# Designing a minibinder against MsrB

The starting design is an 81-residue minibinder that lays its strands against a largely loop-built surface of peptide methionine sulfoxide reductase MsrB, from Gammaproteobacteria.

Target: MSHPDTDSDYDLTPLSEARKQELAASLSEEERRILLNQGTEPPFCGGLLDNKEDGIYHCKLCDLPLFRSTSKFESGTGWPSFYQPFHASHIREIRDTSHGMVRTEIRCARCDGHLGHVFPDGPAPTGLRYCLNSASLTFKA

Starting design: MVYKALAEIFDNGGRYYAYLEFYDKDGLYVSSKRLERDNKEDIIKAIEEALKEKGLKIIEKENLEDREDFKNYVLMYKFTA

The predicted pose of the binder on its target:
């Protein structure tokens, strides 16, 4: 189903470089590696992997809501997995064809922080698996 | 005709995990597989065994990333039917 005229209720204005640096100053080394330098946390080590509480997952850097708990599923991969975003406009998808492999990176639409990747092996209704680093997310009940 | 697999390997507290992503000849995602073993040598062997179980010959192995400070290794394998 498509909602071409539906806007997000959130301010999606890209952050200024100064504001991004200010927010990044409070990140741990691991969070900076992942959000700013496209790192991947080890599987089964993220603090949000086993979280089953109802709520919303926000960008760790800029606090934009990114995923709802109702879209979270057990993928068996060792990373938090969601079948759809909180709102399509909150996620930016980047196609990467380096090394002859088509991979789709996902980033926060407001701060451009690295979140993970999306794969076409997810469950109904979308068939998609958004595979996230816990270190890129903050959970709010 | 060359197929590829991306293997991301993690050393997590002395336990090694590998996540393999398989891509077809056109570079499109096919499937993934998770492996775990007790040491680096065994996880690499398990990766190569998983590739060989598909009836394919490994023709190239390339280290794409080695993050010793985060114990994260990325290997790419090329193989043919």
């Amino acid at each position: 189903m498509s909602h071409p005229d539906t806007d997000s209720d959130y301010d999606l204005t890209p952050l200024s470089e100064a504001r991004k640096q200010e927010l990044a100053a409070s990140l741990s080394e691991e969070e900076r590696r992942i959000l700013l330098n496209q790192g991947t946390e080890p599987p089964f080590c993220g603090g949000l992997l086993d979280n089953k509480e109802d709520g919303i997952y926000h960008c760790k850097l800029c606090d934009l809501p990114l995923f709802r708990s109702t879209s979270k599923f057990e993928s068996g991969t060792g990373w938090p997995s969601f079948y759809q975003p909180f709102h399509a406009s909150h996620i930016r998808e980047i196609r990467d064809t380096s090394h002859g492999m088509v991979r789709t990176e996902i980033r926060c639409a407001r701060c451009d922080g690295h979140l993970g990747h999306v794969f076409p092996d997810g469950p109904a209704p979308t068939g998609l698996r958004y595979c996230l680093n816990s270190a890129s997310l903050t959970f709010k009940a | 005709m060359v197929y590829k697999a991306l293997a991301e390997i993690f050393d997590n507290g002395g336990r090694y995990y590998a996540y393999l992503e398989f891509y077809d000849k056109d570079g499109l995602y096919v499937s993934s597989k998770r492996l775990e073993r007790d040491n680096k040598e065994d996880i690499i062997k398990a990766i190569e065994e998983a590739l060989k179980e598909k009836g394919l010959k490994i023709i190239e192995k390339e280290n794409l990333e080695d993050r010793e400070d985060f114990k994260n290794y990325v290997l790419m394998y090329k193989f043919t039917a």

Binder F10 and Y17 rest on the target's stretch from T40 to F44. Binder L6 and Y23 lie against target M101 and R103, E21 pairs with R103, and Y29 covers target F119, P120 and D121.

Every structure here is modelled, and every effect comes from comparing predicted interfaces rather than from experiment. Mutations are always in the binder, and each mutant is judged against the parent sequence, the best design so far.

## 1. E8R, Y19R

Problem: E8 grazes target T40, while Y19 lies on target T77 and W79 and hydrogen-bonds to R129. What happens if both become arginine?

Solution: The result is a predicted loss, and the parent sequence stays. R8 gains contacts but sits near target R103, while R19 trades its hydrogen bond for a like charge beside R129. Repulsion probably outweighs the added packing.

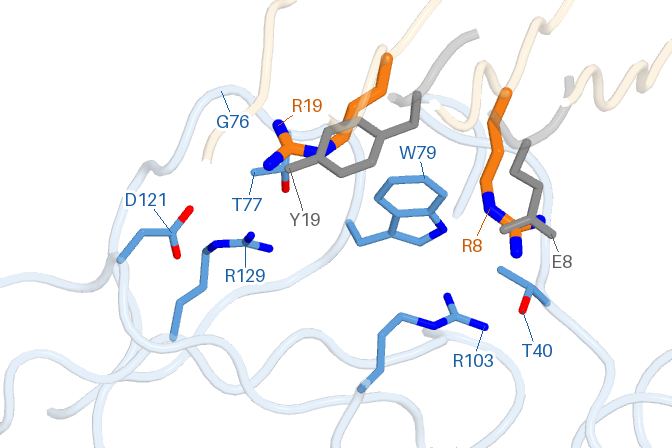
Y19R and E8R near target W79, R103 and R129, with old side chains gray, new ones orange and target residues blue. These views use one predicted model apiece and draw its polar contacts as dashes; the text follows the consensus of the predictions, so the two can differ.

## 2. R34S, E36R

Problem: R34 touches target F44 and hydrogen-bonds to the G76 backbone; E36 has no stable partner. How do serine and arginine fare in their places?

Solution: This mutant is expected to be a stronger binder and becomes the parent sequence. S34 bonds to the target's T77 backbone, while R36 makes no lasting contact. A short polar group may fit this loop better, though neither mutation is tested alone.

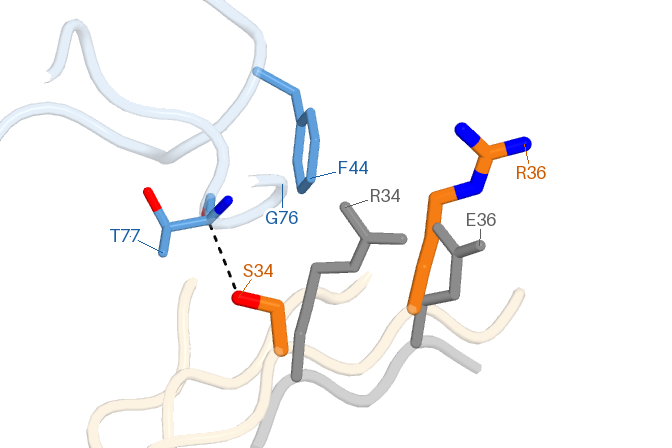
R34S and E36R with target F44, G76 and T77.

## 3. E8N, F10I, E21I, F70Q

Problem: E8 brushes target T40, F10 covers T40 through P43 and W79, E21 meets R103 and F119, and F70 touches R33. What follows from replacing all four?

Solution: A large predicted loss follows, so the mutant is dropped. N8 has no partner, I10 reaches only target P43 and W79, and I21 cannot form the salt bridge. These losses probably outweigh Q70's new hydrogen bond to target R33.

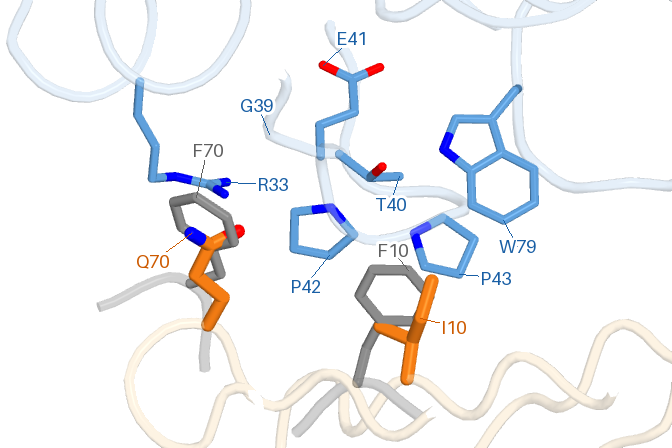
F10I and F70Q with target R33, T40 through P43 and W79.

## 4. L6D, L64S

Problem: L6 rests on target M101 and R103, and L64 on H99. What do polar side chains do here?

Solution: The pair is predicted to be deleterious and is discarded. D6 forms a salt bridge with target R103, but S64 leaves H99 and binder M76 loses M101. The new charge pair seemingly cannot replace the nonpolar packing.

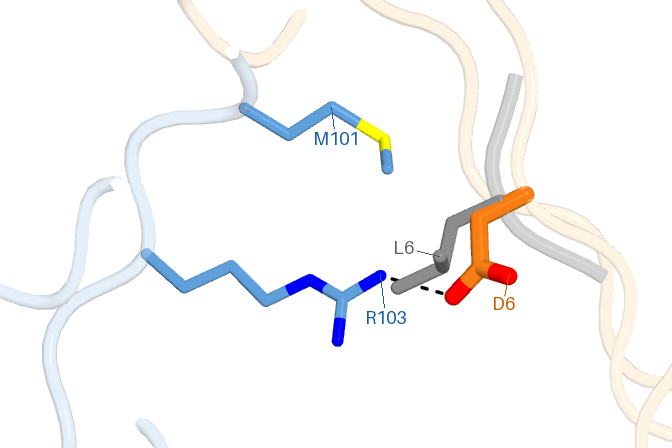
L6D beside target M101 and R103.

## 5. Y17I, E21Y

Problem: Y17 lies on target P43 and F44, and E21 on R103 and F119. What if the first gives up a ring and the second acquires one?

Solution: The mutant is expected to be a much weaker binder, leaving the parent sequence unchanged. I17 keeps only target P43 and Y21 only F119. Losing the F44 contact, the salt bridge or both is the likely cause.

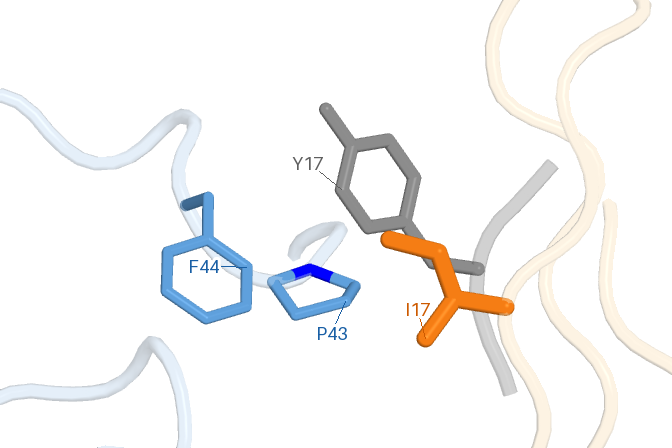
Y17I beside target P43 and F44.

## 6. F10W, F70Q

Problem: F10 spans target T40 through P43 and W79, while F70 touches R33. How do tryptophan and glutamine compare?

Solution: They bring a predicted gain and are carried forward. W10 keeps all those contacts and adds a hydrogen bond to the target's T40 backbone, plausibly through the ring NH that phenylalanine lacks. Q70 bonds to target R33, so either mutation could contribute.

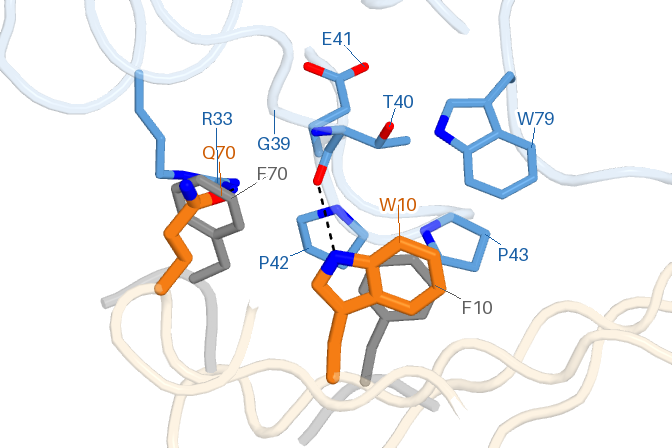
F10W and F70Q with target R33, T40 through P43 and W79.

## 7. N12Y, Y29F, S32D, M76I

Problem: N12 touches target P42, and M76 touches H99 and M101. Y29 covers target F119 through D121 and hydrogen-bonds to D121 and R129, both of which S32 skims. Where do these four mutations lead?

Solution: Together they are predicted to be beneficial, giving a new parent sequence. Y12 extends to target C45, and D32 forms a salt bridge with R129 despite the like charge of nearby D121. These additions may offset F29's missing hydrogen bonds and I76's lost contacts.

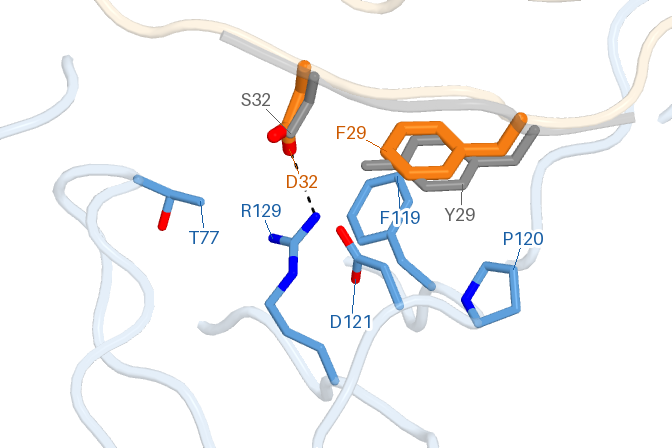
Y29F and S32D with target F119, P120, D121 and R129.

## 8. W10P, Q70G

Problem: W10 covers target T40 through P43 and W79; Q70 now has no stable partner. What do proline and glycine do?

Solution: The predicted loss is large, and neither is kept. P10 touches only target P42, and G70 remains unpaired. Losing the ring and its hydrogen bond probably dominates, and proline may also distort the strand.

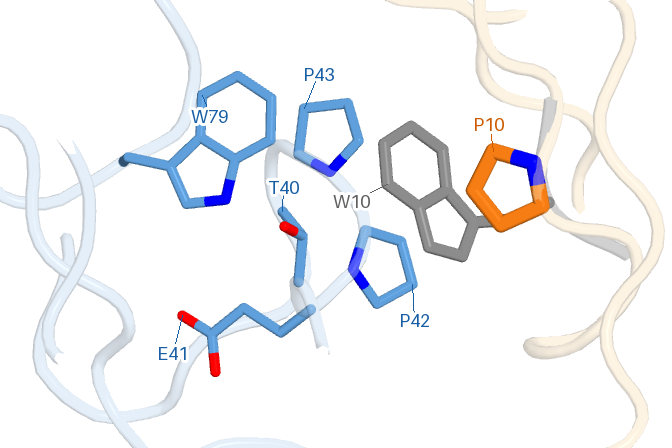
W10P with target T40 through P43 and W79.

## 9. Y17W, F29L

Problem: Y17 now spans target P42 through C45, and F29 spans F119 through D121. What comes of enlarging one and shrinking the other?

Solution: A much weaker binder is expected, so the parent sequence stands. W17 loses target P43 and F44, and L29 keeps only F119. Shape appears to matter more than bulk or hydrophobicity alone.

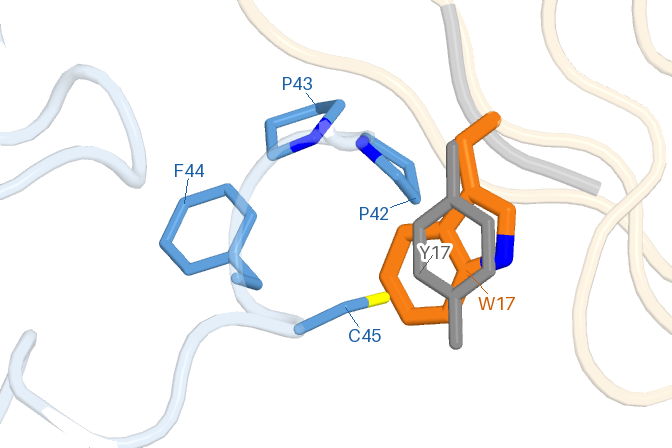
Y17W with target P42 through C45.

## 10. A18W, K71D

Problem: A18 only grazes target P43, and K71 has no regular partner. Does changing them matter?

Solution: The mutant shows a predicted loss and is set aside. Both positions stay peripheral, but binder Y12 loses target C45 and R36 loses F44, suggesting an indirect effect.

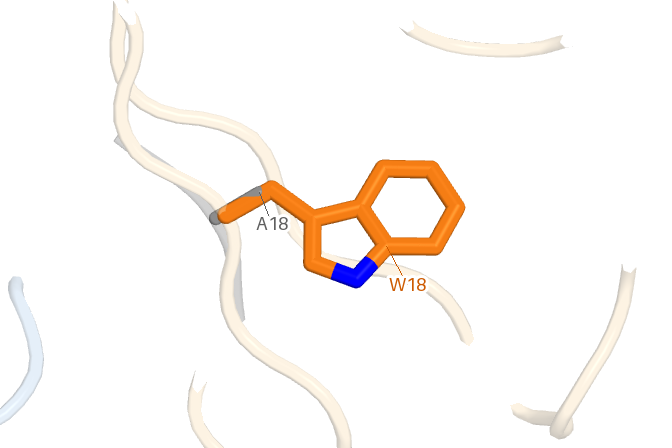
A18W, with no target residue near enough to draw.

## 11. K4S, E8L, Y12K, F29Y

Problem: K4 touches target M101 and bonds to the H99 backbone, E8 brushes T40, Y12 meets P42 and C45, and F29 covers F119 through D121. What is the net effect of changing all four?

Solution: The set is predicted to be neutral, and the parent sequence is retained. Y29 regains hydrogen bonds to target D121 and R129, perhaps balancing the bond lost at S4 and the C45 contact lost at K12. L8 stays marginal.

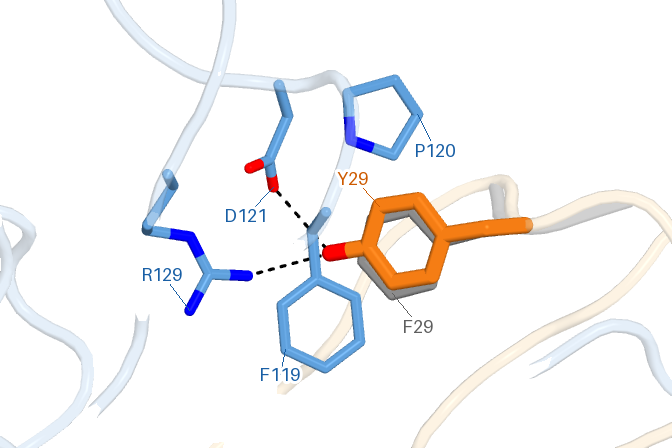
F29Y with target F119, P120, D121 and R129.

## 12. Y17N, Y77K

Problem: Y17 covers target P42 through C45, while binder Y77 skims target H99. How does the design respond without these rings?

Solution: It is expected to be a weaker binder and goes no further. N17 bonds to the target's P43 backbone but loses F44 and C45, and K77 has no partner. One hydrogen bond probably cannot repay the ring's coverage.

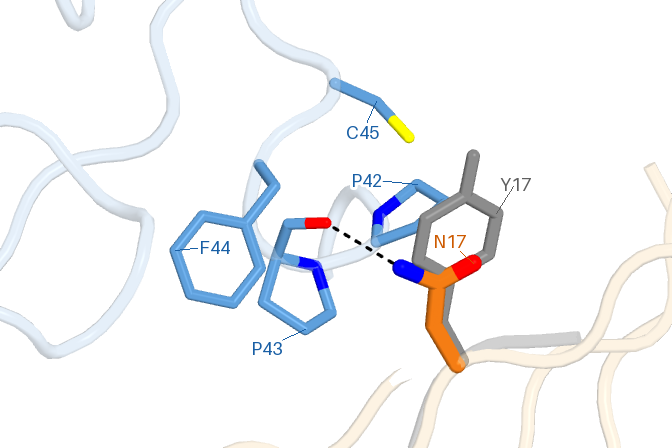
Y17N with target P42 through C45.

## 13. W10F, A18M

Problem: W10 bonds to the target's T40 backbone and packs from there to P43 and W79; A18 brushes P43. What do phenylalanine and methionine bring?

Solution: They are predicted to be deleterious and are dropped. F10 lacks both the hydrogen bond and the W79 contact, which fits a preference for tryptophan. M18 stays peripheral but may share the blame.

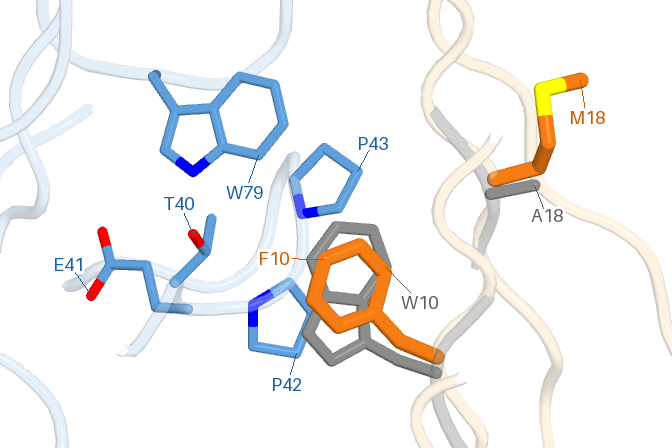
W10F and A18M with target T40 through P43 and W79.

## 14. A18N, E62R

Problem: A18 and E62 lightly touch target P43 and H99, respectively. What happens with asparagine and arginine?

Solution: A predicted loss leaves the parent sequence in place. Both contacts remain light, and binder S34 even gains packing on target T77, so the contacts do not explain the result.

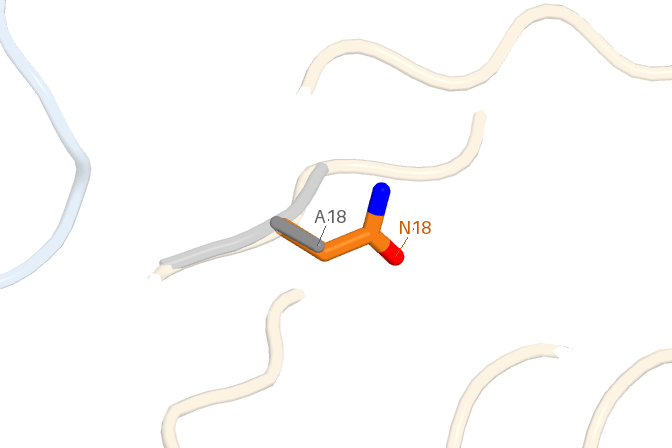
A18N, with no target residue within drawing range.

## 15. E21Y, S34D, R36H, K71A

Problem: E21 meets target R103 and F119, S34 bonds to the T77 backbone and touches P43 and F44, R36 rests on F44, and K71 is unpaired. How does this combination fare?

Solution: It gives a large predicted loss and is rejected. The model cannot place the binder reliably, so no new contacts can be read. Removing E21's charge is a suspect, as in mutants 3 and 5, but is never tested alone.

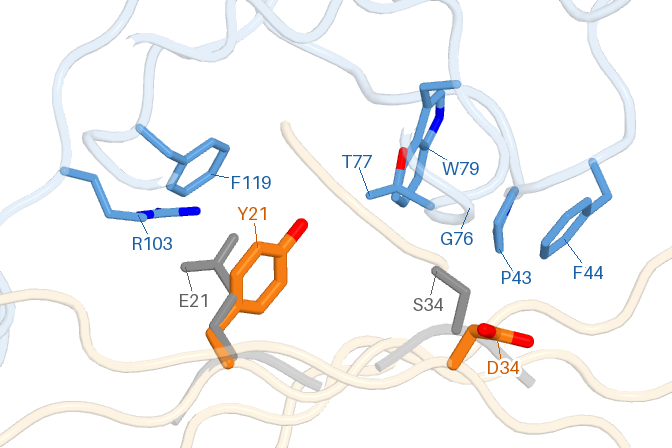
S34D and E21Y with target F44, T77, R103 and F119.

## 16. L56K, N72F, I76V, T80S

Problem: None of these four residues holds a stable contact with the target. What does replacing them do?

Solution: The mutant is expected to be a stronger binder and is kept. V76 now touches target M101, and binder S34 packs against target T77. The other three remain unpaired, so these modest additions may be only part of the explanation.

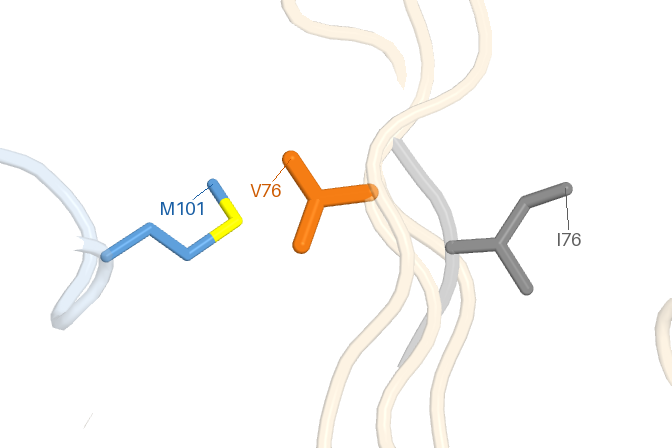
I76V beside target M101.

## What MsrB wants from a binder

The best design combines mutants 2, 6, 7 and 16. It has a confidently modelled interface and a large predicted gain over the start.

Final design: MVYKALAEIWDYGGRYYAYLEFYDKDGLFVSDKSLRRDNKEDIIKAIEEALKEKGKKIIEKENLEDREDQKFYVLVYKFSA

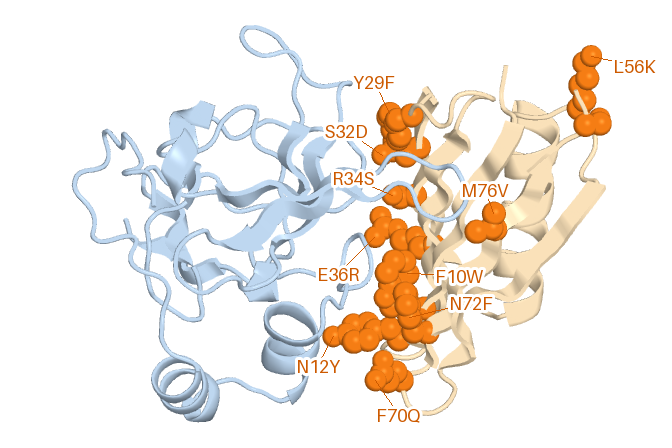
The final complex, with the target pale blue, the binder pale orange and side chains that differ from the start as orange spheres.

Although mutations always come in groups here, the predictions favor aromatic cover over the target's T40 to C45 loop: tryptophan at binder position 10, tyrosine at 17 and, less certainly, tyrosine at 12. Position 29 suits phenylalanine or tyrosine against target F119 through D121.

They also favor acids facing the target's arginines, with E21 at R103 and D32 at R129, and a small hydrogen-bonding S34 by the target's T77 backbone. Nonpolar L6, L64 and V76 suit the patch around target H99 and M101.

The changes to avoid, by these predictions, are positive charges beside target R103 and R129, smaller side chains at binder position 10, and replacing Y17 or E21. Even binder A18 seems best left alone, since every mutant that alters it carries a predicted loss.